Substitutions in an antibody Fv against the SR1 protein

The target was the SR1 protein from Bacillota, with the sequence: MEANKKWLSIPMDTRKQLISNVFCSNCLDAVTIEDFIIVDHPSGVLLEGKCKDCGNKVARVVELEE

The starting Fv was: VH: QVQLVQSGAEVKKPGSSVKVSCKASGYNFSDDNLHWVRQAPGQGLEWMGIIALADGEIYYNQRFKGRVTITADESTSTAYMELSSLRSEDTAVYYCARLNFKSPERAYWGQGTLVTVSS VL: DIVMTQTPLSLSVTPGQPASISCRSSQSLVNNNGNSMTHWYLQKPGQSPQLLIYKGSNRLSGVPDRFSGSGSGTDFTLKISRVEAEDVGVYYCMQSVQSPFTFGQGTKLEIK

Structure prediction before any mutation:
Amino acid sequence: MEANKKWLSIPMDTRKQLISNVFCSNCLDAVTIEDFIIVDHPSGVLLEGKCKDCGNKVARVVELEE
Amino acid sequence: QVQLVQSGAEVKKPGSSVKVSCKASGYNFSDDNLHWVRQAPGQGLEWMGIIALADGEIYYNQRFKGRVTITADESTSTAYMELSSLRSEDTAVYYCARLNFKSPERAYWGQGTLVTVSS
Amino acid sequence: DIVMTQTPLSLSVTPGQPASISCRSSQSLVNNNGNSMTHWYLQKPGQSPQLLIYKGSNRLSGVPDRFSGSGSGTDFTLKISRVEAEDVGVYYCMQSVQSPFTFGQGTKLEIK
């Protein structure tokens, strides 16, 4: 899938940082996203999943150049 | 040295608005979120809202019925809280604070701003 | 909203004696990782609140070991093993398990 290929083009250490710094509007803090999917986005990719701490839905846009 | 320095005390009439500033220094402004908490004289603490500076997202305590507006100016490392349609029960000390429980050593509270609402 | 209820609301303690403050929440403060998202603050006279205990039982660096936090679920306790004059102020419990963050009513600690 194109979105997954874009995601995997990001270095592993950077991917780990991105998934552990997603804002949760219920916890009011940066959290780890779990059970997420990668969706295409005009600016790059969108991570959609749930908060590890509370289970609330969370998302993060990851901007990619090009 | 981390600092959160707030604007000075204000006296306001009912029905008006107040805008309290909170200038951050000693750290990268976007690295932590800023919360607003108030304390009426002789009473407890009440959480008002948060700005998540890295994402630009803002969340409010619904008790304020849309009377609170939180903003920030990254170029001056300053956050603002505006409370409109002031009532006498809004008389309080207003704090800006870092409430970081992931990195609790980063927790820091501003000195507080007394807002007095009287006719 | 999660209601945080503190008891007692006021304490008068002889120096060197223990003190205990209870905080009860209207629902569980344990997140999916098993962490109690309950925190304790002290507001000394004329000062801003300061964090003492975070996530139920963790002392912030620089906080004396005479302070301890315990509890689980909906019942949390702050203990001071030997109260000192510098401990005077108002103690608040606070939850950060969900928005909006809420505080207990406060417990004023005075020295006899």

HC and LC mark the antibody's heavy and light chain residues, unmarked residues belong to the target, and numbering is sequential along each chain. All structures and outcomes here were computed, and none has been checked by experiment.

The site had two parts. In one, the strand residues Phe23 and Leu28 flanked a loop containing Ser25, Asn26 and Cys27, and faced CDR-H2, CDR-L3 and the framework residue HC Trp47. In the other, a loop of Lys52, Asp53 and Cys54 met CDR-L1. Each variant was compared with the reference, the best design up to that point.

The first substitution, LC Phe101Tyr, added a hydroxyl to a CDR-L3 ring that rested on Cys27 and Leu28. Taken on its own, it was predicted to favor binding, and the variant became the reference. The tyrosine kept the packing and hydrogen-bonded to the backbone of both residues, probably anchoring the ring. HC Lys102 also gained a hydrogen bond to the Ala30 backbone and a salt bridge with Asp53.

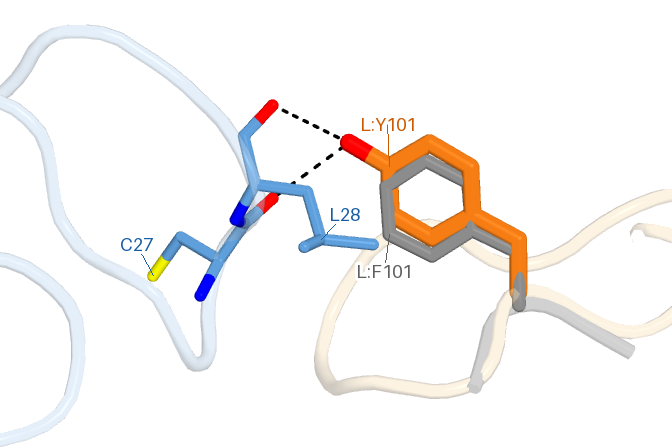
LC Phe101Tyr, with the old side chain in gray, the new one in orange, and target residues Cys27 and Leu28 in blue. Dashes in these pictures mark polar contacts in a single prediction; only those that persist from model to model count as bonds in the text.

LC Asn32Gly removed the side chain of a CDR-L1 residue that lay against Asp53 and Cys54 and shared a main-chain hydrogen bond with Asp53. The likely effect was much weaker predicted binding. The Fv could not be placed reliably, perhaps because glycine loosened a loop that had to present its backbone precisely.

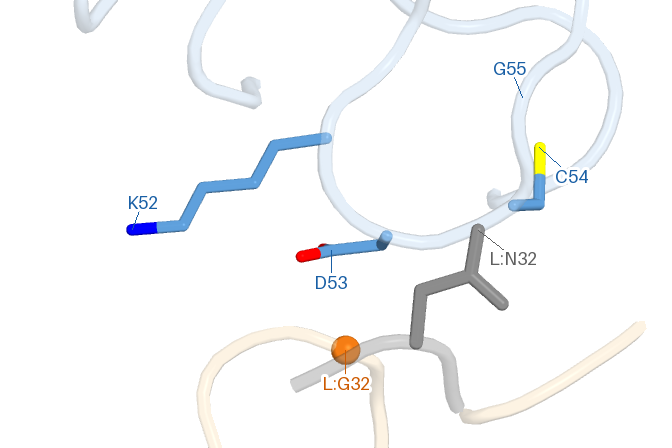
LC Asn32Gly beside target residues Lys52 to Gly55.

HC Ile50Tyr put an aromatic ring in CDR-H2, where isoleucine touched Phe23 and Leu28. Scoring against the target placed it far below the reference. No dependable binding mode emerged, and the ring may have been too large for the space.

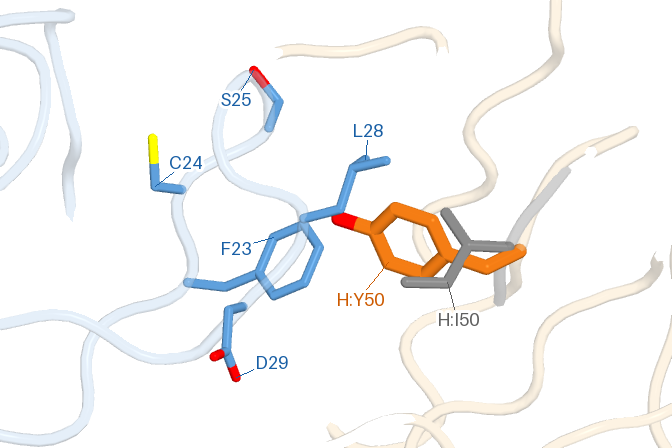
HC Ile50Tyr overlaid on the reference pose, with target residues Phe23 to Asp29.

LC Ser99Thr added a methyl group to a CDR-L3 residue that contacted Asn26 and Leu28 and hydrogen-bonded to Asn26 through its main chain. In the model, this appeared to disfavor binding strongly. The arrangement of the complex became uncertain, possibly because branching so near the backbone disturbed those bonds.

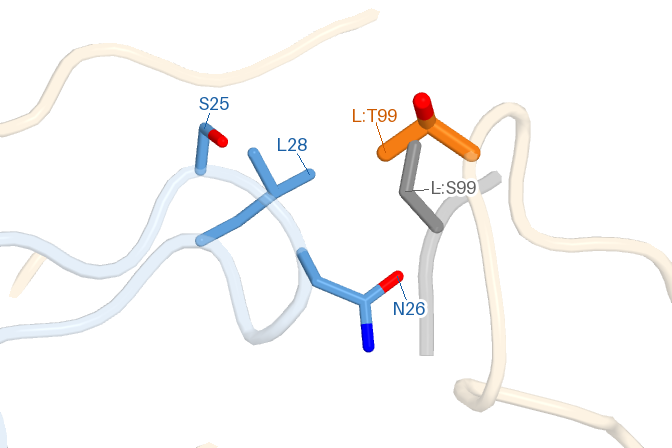
LC Ser99Thr with target residues Ser25, Asn26 and Leu28.

LC Tyr101Ile replaced the ring that lay on Cys27 and Leu28 and bonded to their backbone. The expected effect was weaker binding. Isoleucine retained only the Leu28 contact, suggesting that the ring's reach and its hydroxyl mattered. CDR-H3 contacts shifted too: HC Phe101 engaged Asp29, while HC Lys102 traded its links to Ala30 and Asp53 for a hydrogen bond to the Ser20 backbone.

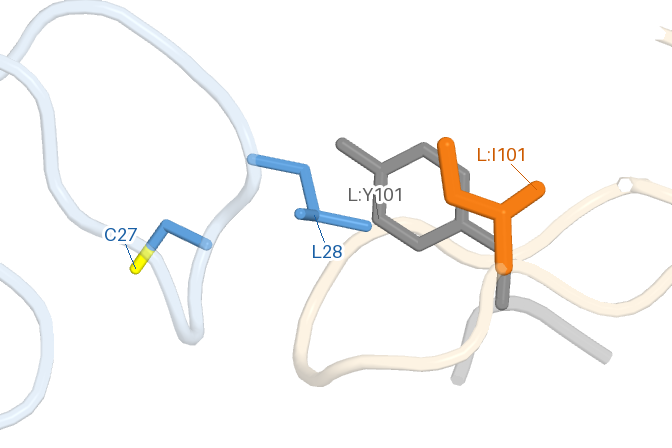
LC Tyr101Ile with target residues Cys27 and Leu28.

LC Asn31His exchanged a CDR-L1 amide lying against Asp53 for an imidazole. The prediction put this variant far below the reference. It gave no trustworthy pose, so crowding by the larger side chain was only a possible explanation.

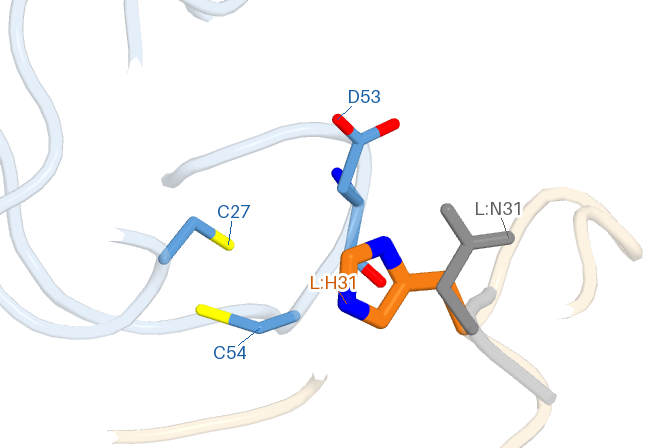
LC Asn31His near target residues Cys27, Asp53 and Cys54.

LC Asn32Ser placed a small polar residue at the position that paired with the Asp53 backbone and touched Cys54. Taken alone, it was predicted to disfavor binding strongly, and the complex was poorly defined. Since both serine and glycine fared badly, the loss of asparagine's packing seemed a better explanation than flexibility alone.

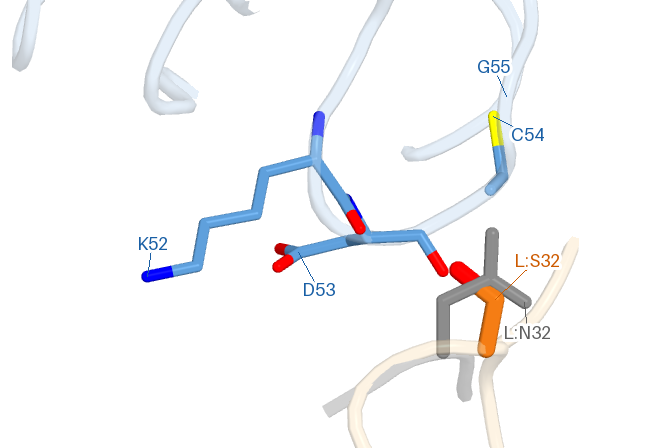
LC Asn32Ser overlaid on the reference pose, with target residues Lys52 to Gly55.

LC Gln98Asp introduced a shorter, charged side chain in CDR-L3, where glutamine only grazed Asn26. The computed effect was much weaker binding, with no reliable placement. So slight a contact did not explain the loss, although the glutamine may have helped shape the loop.

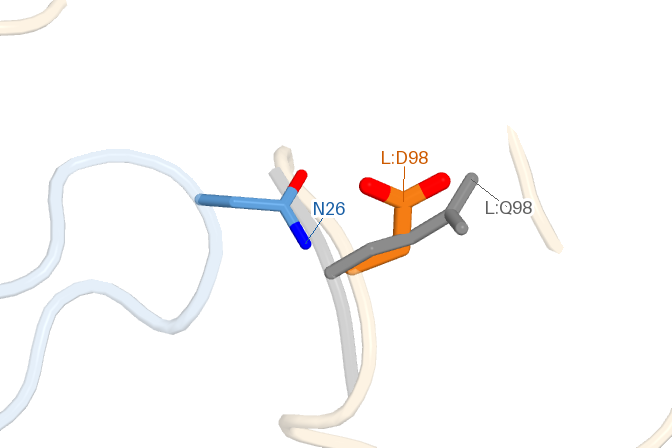
LC Gln98Asp beside target residue Asn26.

LC Ser36Asn enlarged a CDR-L1 residue that had no consistent contact with the target. Scoring placed it about level with the reference, and it was not kept. Asparagine did not engage the target either. The salt bridge from HC Lys102 to Asp53 disappeared, which suggested that it contributed little.

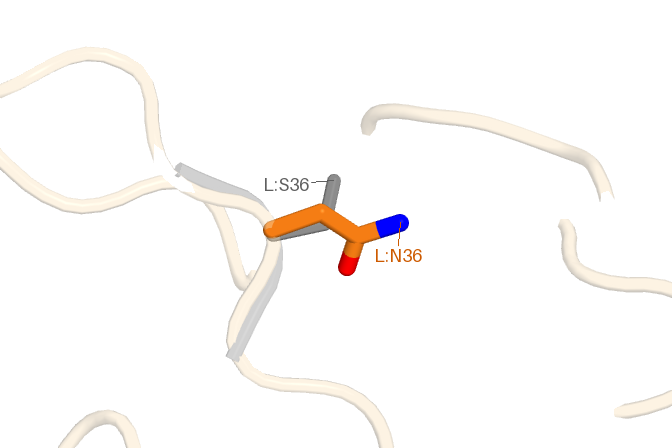
LC Ser36Asn, with no target residue near enough to draw.

HC Phe101Val removed a CDR-H3 ring that just brushed Asp29. On its own, it appeared to disfavor binding in the model. Valine made no lasting target contact, HC Lys102 left Asp53 and touched Asp29, and HC Tyr59 regained a contact with Leu28 lost in the first variant. These shifts did not clearly account for the decline.

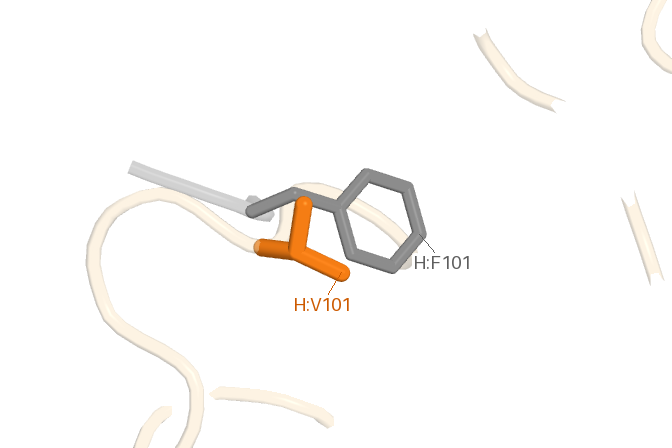
HC Phe101Val, with no target residue near enough to draw.

LC Ser96Asp put a carboxylate in CDR-L3, where serine had only marginal contact with Cys27. Predicted binding became much weaker, and the Fv found no convincing orientation. The contacts offered little explanation, though a charge would be costly if partly buried here.

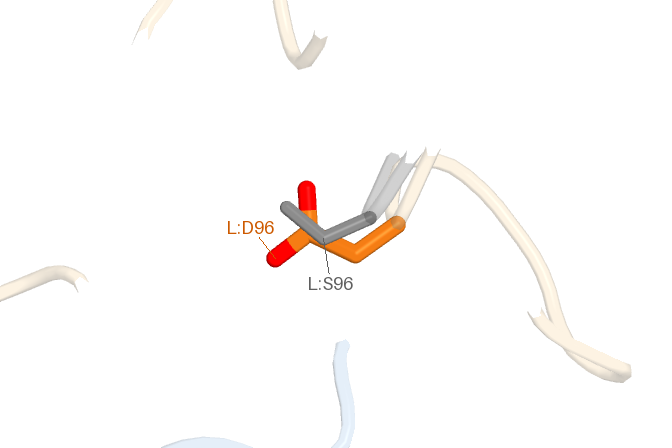
LC Ser96Asp overlaid on the reference pose, with no target residue near enough to draw.

HC Ile50Leu moved the branch point of the side chain that met Phe23 and Leu28. It scored far below the reference and left the pose unresolved. Together with the tyrosine result, this suggested that the position needed isoleucine's shape as well as its hydrophobicity.

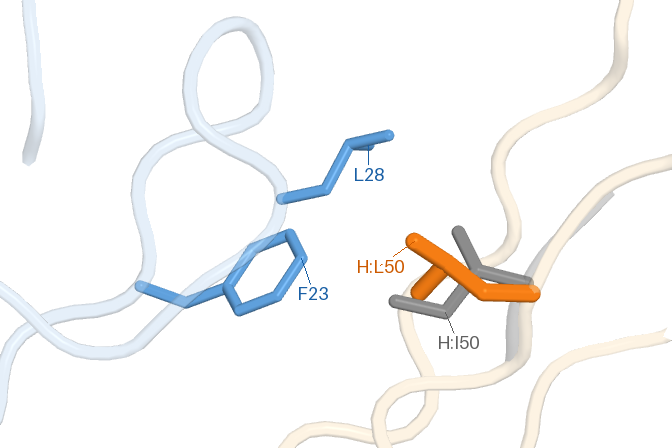
HC Ile50Leu overlaid on the reference pose, with target residues Phe23 and Leu28.

LC Ser99Asn brought an amide to the position that bonded to Asn26 and touched Leu28. By itself, it was predicted to favor binding, and it joined LC Phe101Tyr in the reference. Asparagine preserved serine's contacts and added a hydrogen bond to the Ser25 backbone, while HC Lys102 lost its salt bridge. Unlike threonine, asparagine branches farther from the main chain, which probably let it reach Ser25 without crowding.

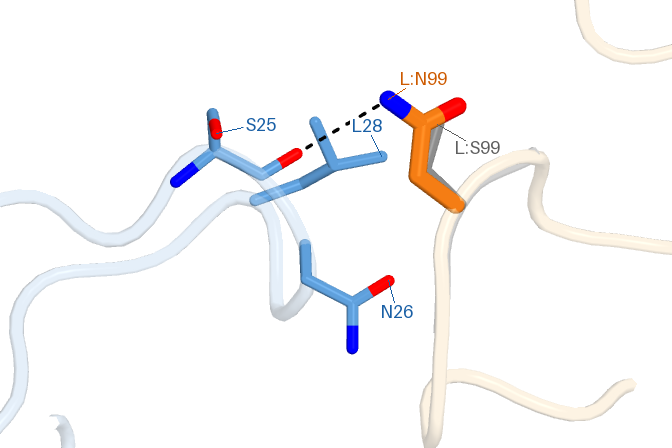
LC Ser99Asn with target residues Ser25, Asn26 and Leu28.

HC Asp55Phe swapped a CDR-H2 carboxylate at the fringe of Phe23 for a phenyl ring. The expected effect was stronger binding, and this variant became the reference. The ring settled against Asn21, Val22, Phe23 and Ala30, probably burying a largely nonpolar patch that aspartate suited poorly. Phe23 also gained contact with HC Glu57 and lost it with HC Ile50.

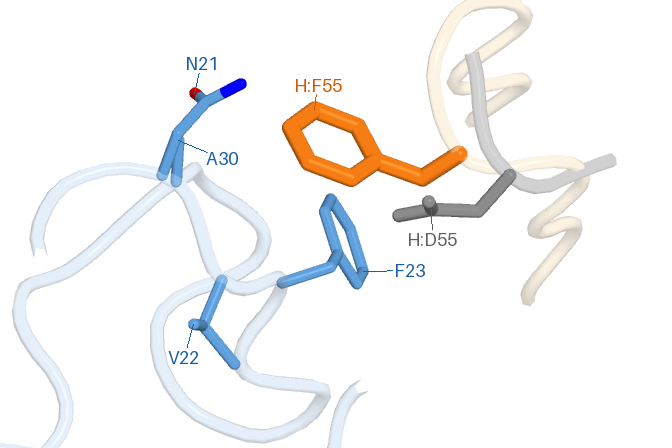
HC Asp55Phe with target residues Asn21, Val22, Phe23 and Ala30.

HC Tyr59Val shortened a CDR-H2 side chain that spanned Phe23, Ser25 and Leu28. Scoring placed it roughly level with the reference, so tyrosine stayed. Valine lost Ser25 but still reached Phe23 and Leu28, suggesting that the hydrophobic contacts were the useful ones.

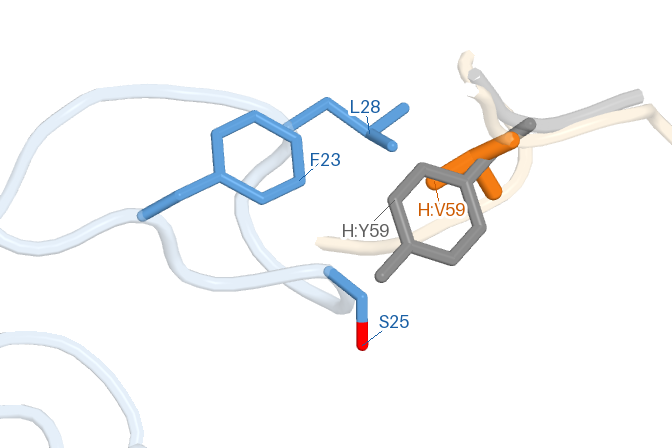
HC Tyr59Val with target residues Phe23, Ser25 and Leu28.

HC Phe55Tyr added a hydroxyl to the ring covering Asn21, Val22, Phe23 and Ala30. It appeared binding-neutral in the model, and phenylalanine was retained. Tyrosine stayed on Phe23 and Ala30 and hydrogen-bonded to Asn21, which may have offset the packing lost at Asn21 and Val22.

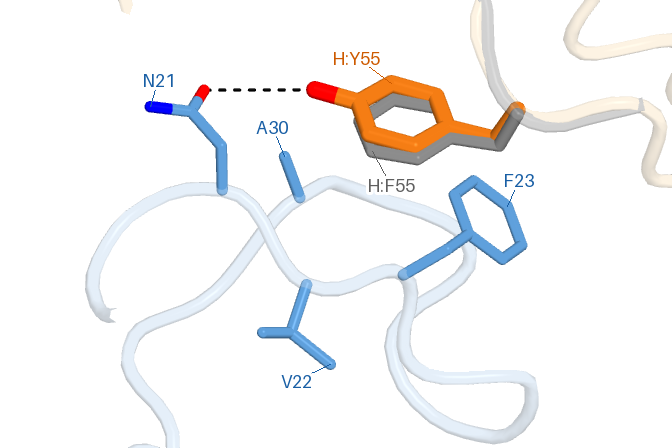
HC Phe55Tyr with target residues Asn21, Val22, Phe23 and Ala30.

LC Asn99Tyr put a large ring in place of the residue that bonded to Ser25 and Asn26 and touched Leu28. The predicted effect was much weaker binding. Tyrosine kept the packing and the main-chain pairing with Asn26, but lost the other bond to Asn26 and the bond to Ser25. Bulk apparently could not replace that polar fit.

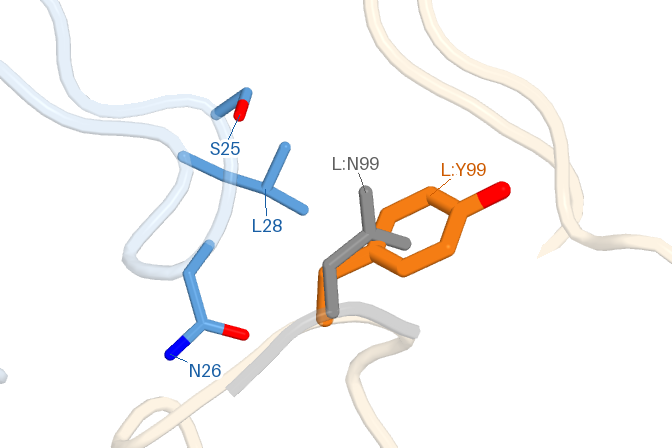
LC Asn99Tyr with target residues Ser25, Asn26 and Leu28.

The best design combined HC Asp55Phe with LC Phe101Tyr/Ser99Asn. It ranked far above the start, and its interface was predicted with confidence.

Its sequence was: VH: QVQLVQSGAEVKKPGSSVKVSCKASGYNFSDDNLHWVRQAPGQGLEWMGIIALAFGEIYYNQRFKGRVTITADESTSTAYMELSSLRSEDTAVYYCARLNFKSPERAYWGQGTLVTVSS VL: DIVMTQTPLSLSVTPGQPASISCRSSQSLVNNNGNSMTHWYLQKPGQSPQLLIYKGSNRLSGVPDRFSGSGSGTDFTLKISRVEAEDVGVYYCMQSVQNPYTFGQGTKLEIK

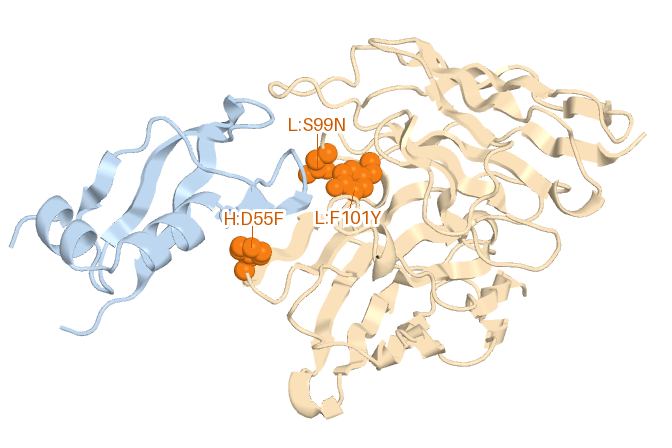
The whole final complex, with the target in pale blue, the Fv in pale orange, and the side chains that differ from the start as orange spheres.

Against this target, the predictions favored hydrophobic cover for Phe23 and Leu28, combined with hydrogen bonds to the target's backbone. The cover came from HC Trp47, HC Ile50 and HC Ala52, an aromatic ring at HC 55, and tyrosine or valine at HC 59. The backbone from Ser25 to Cys27 was best served by asparagine at LC 99 and tyrosine at LC 101, while asparagines at LC 31 to 33 held the loop from Lys52 to Cys54.

The predictions argued against reshaping HC Ile50, shortening LC Asn32, or using histidine at LC 31 and threonine or tyrosine at LC 99. They also disfavored aspartate at LC 96 or LC 98, and a branched aliphatic residue in place of the ring at either HC 101 or LC 101.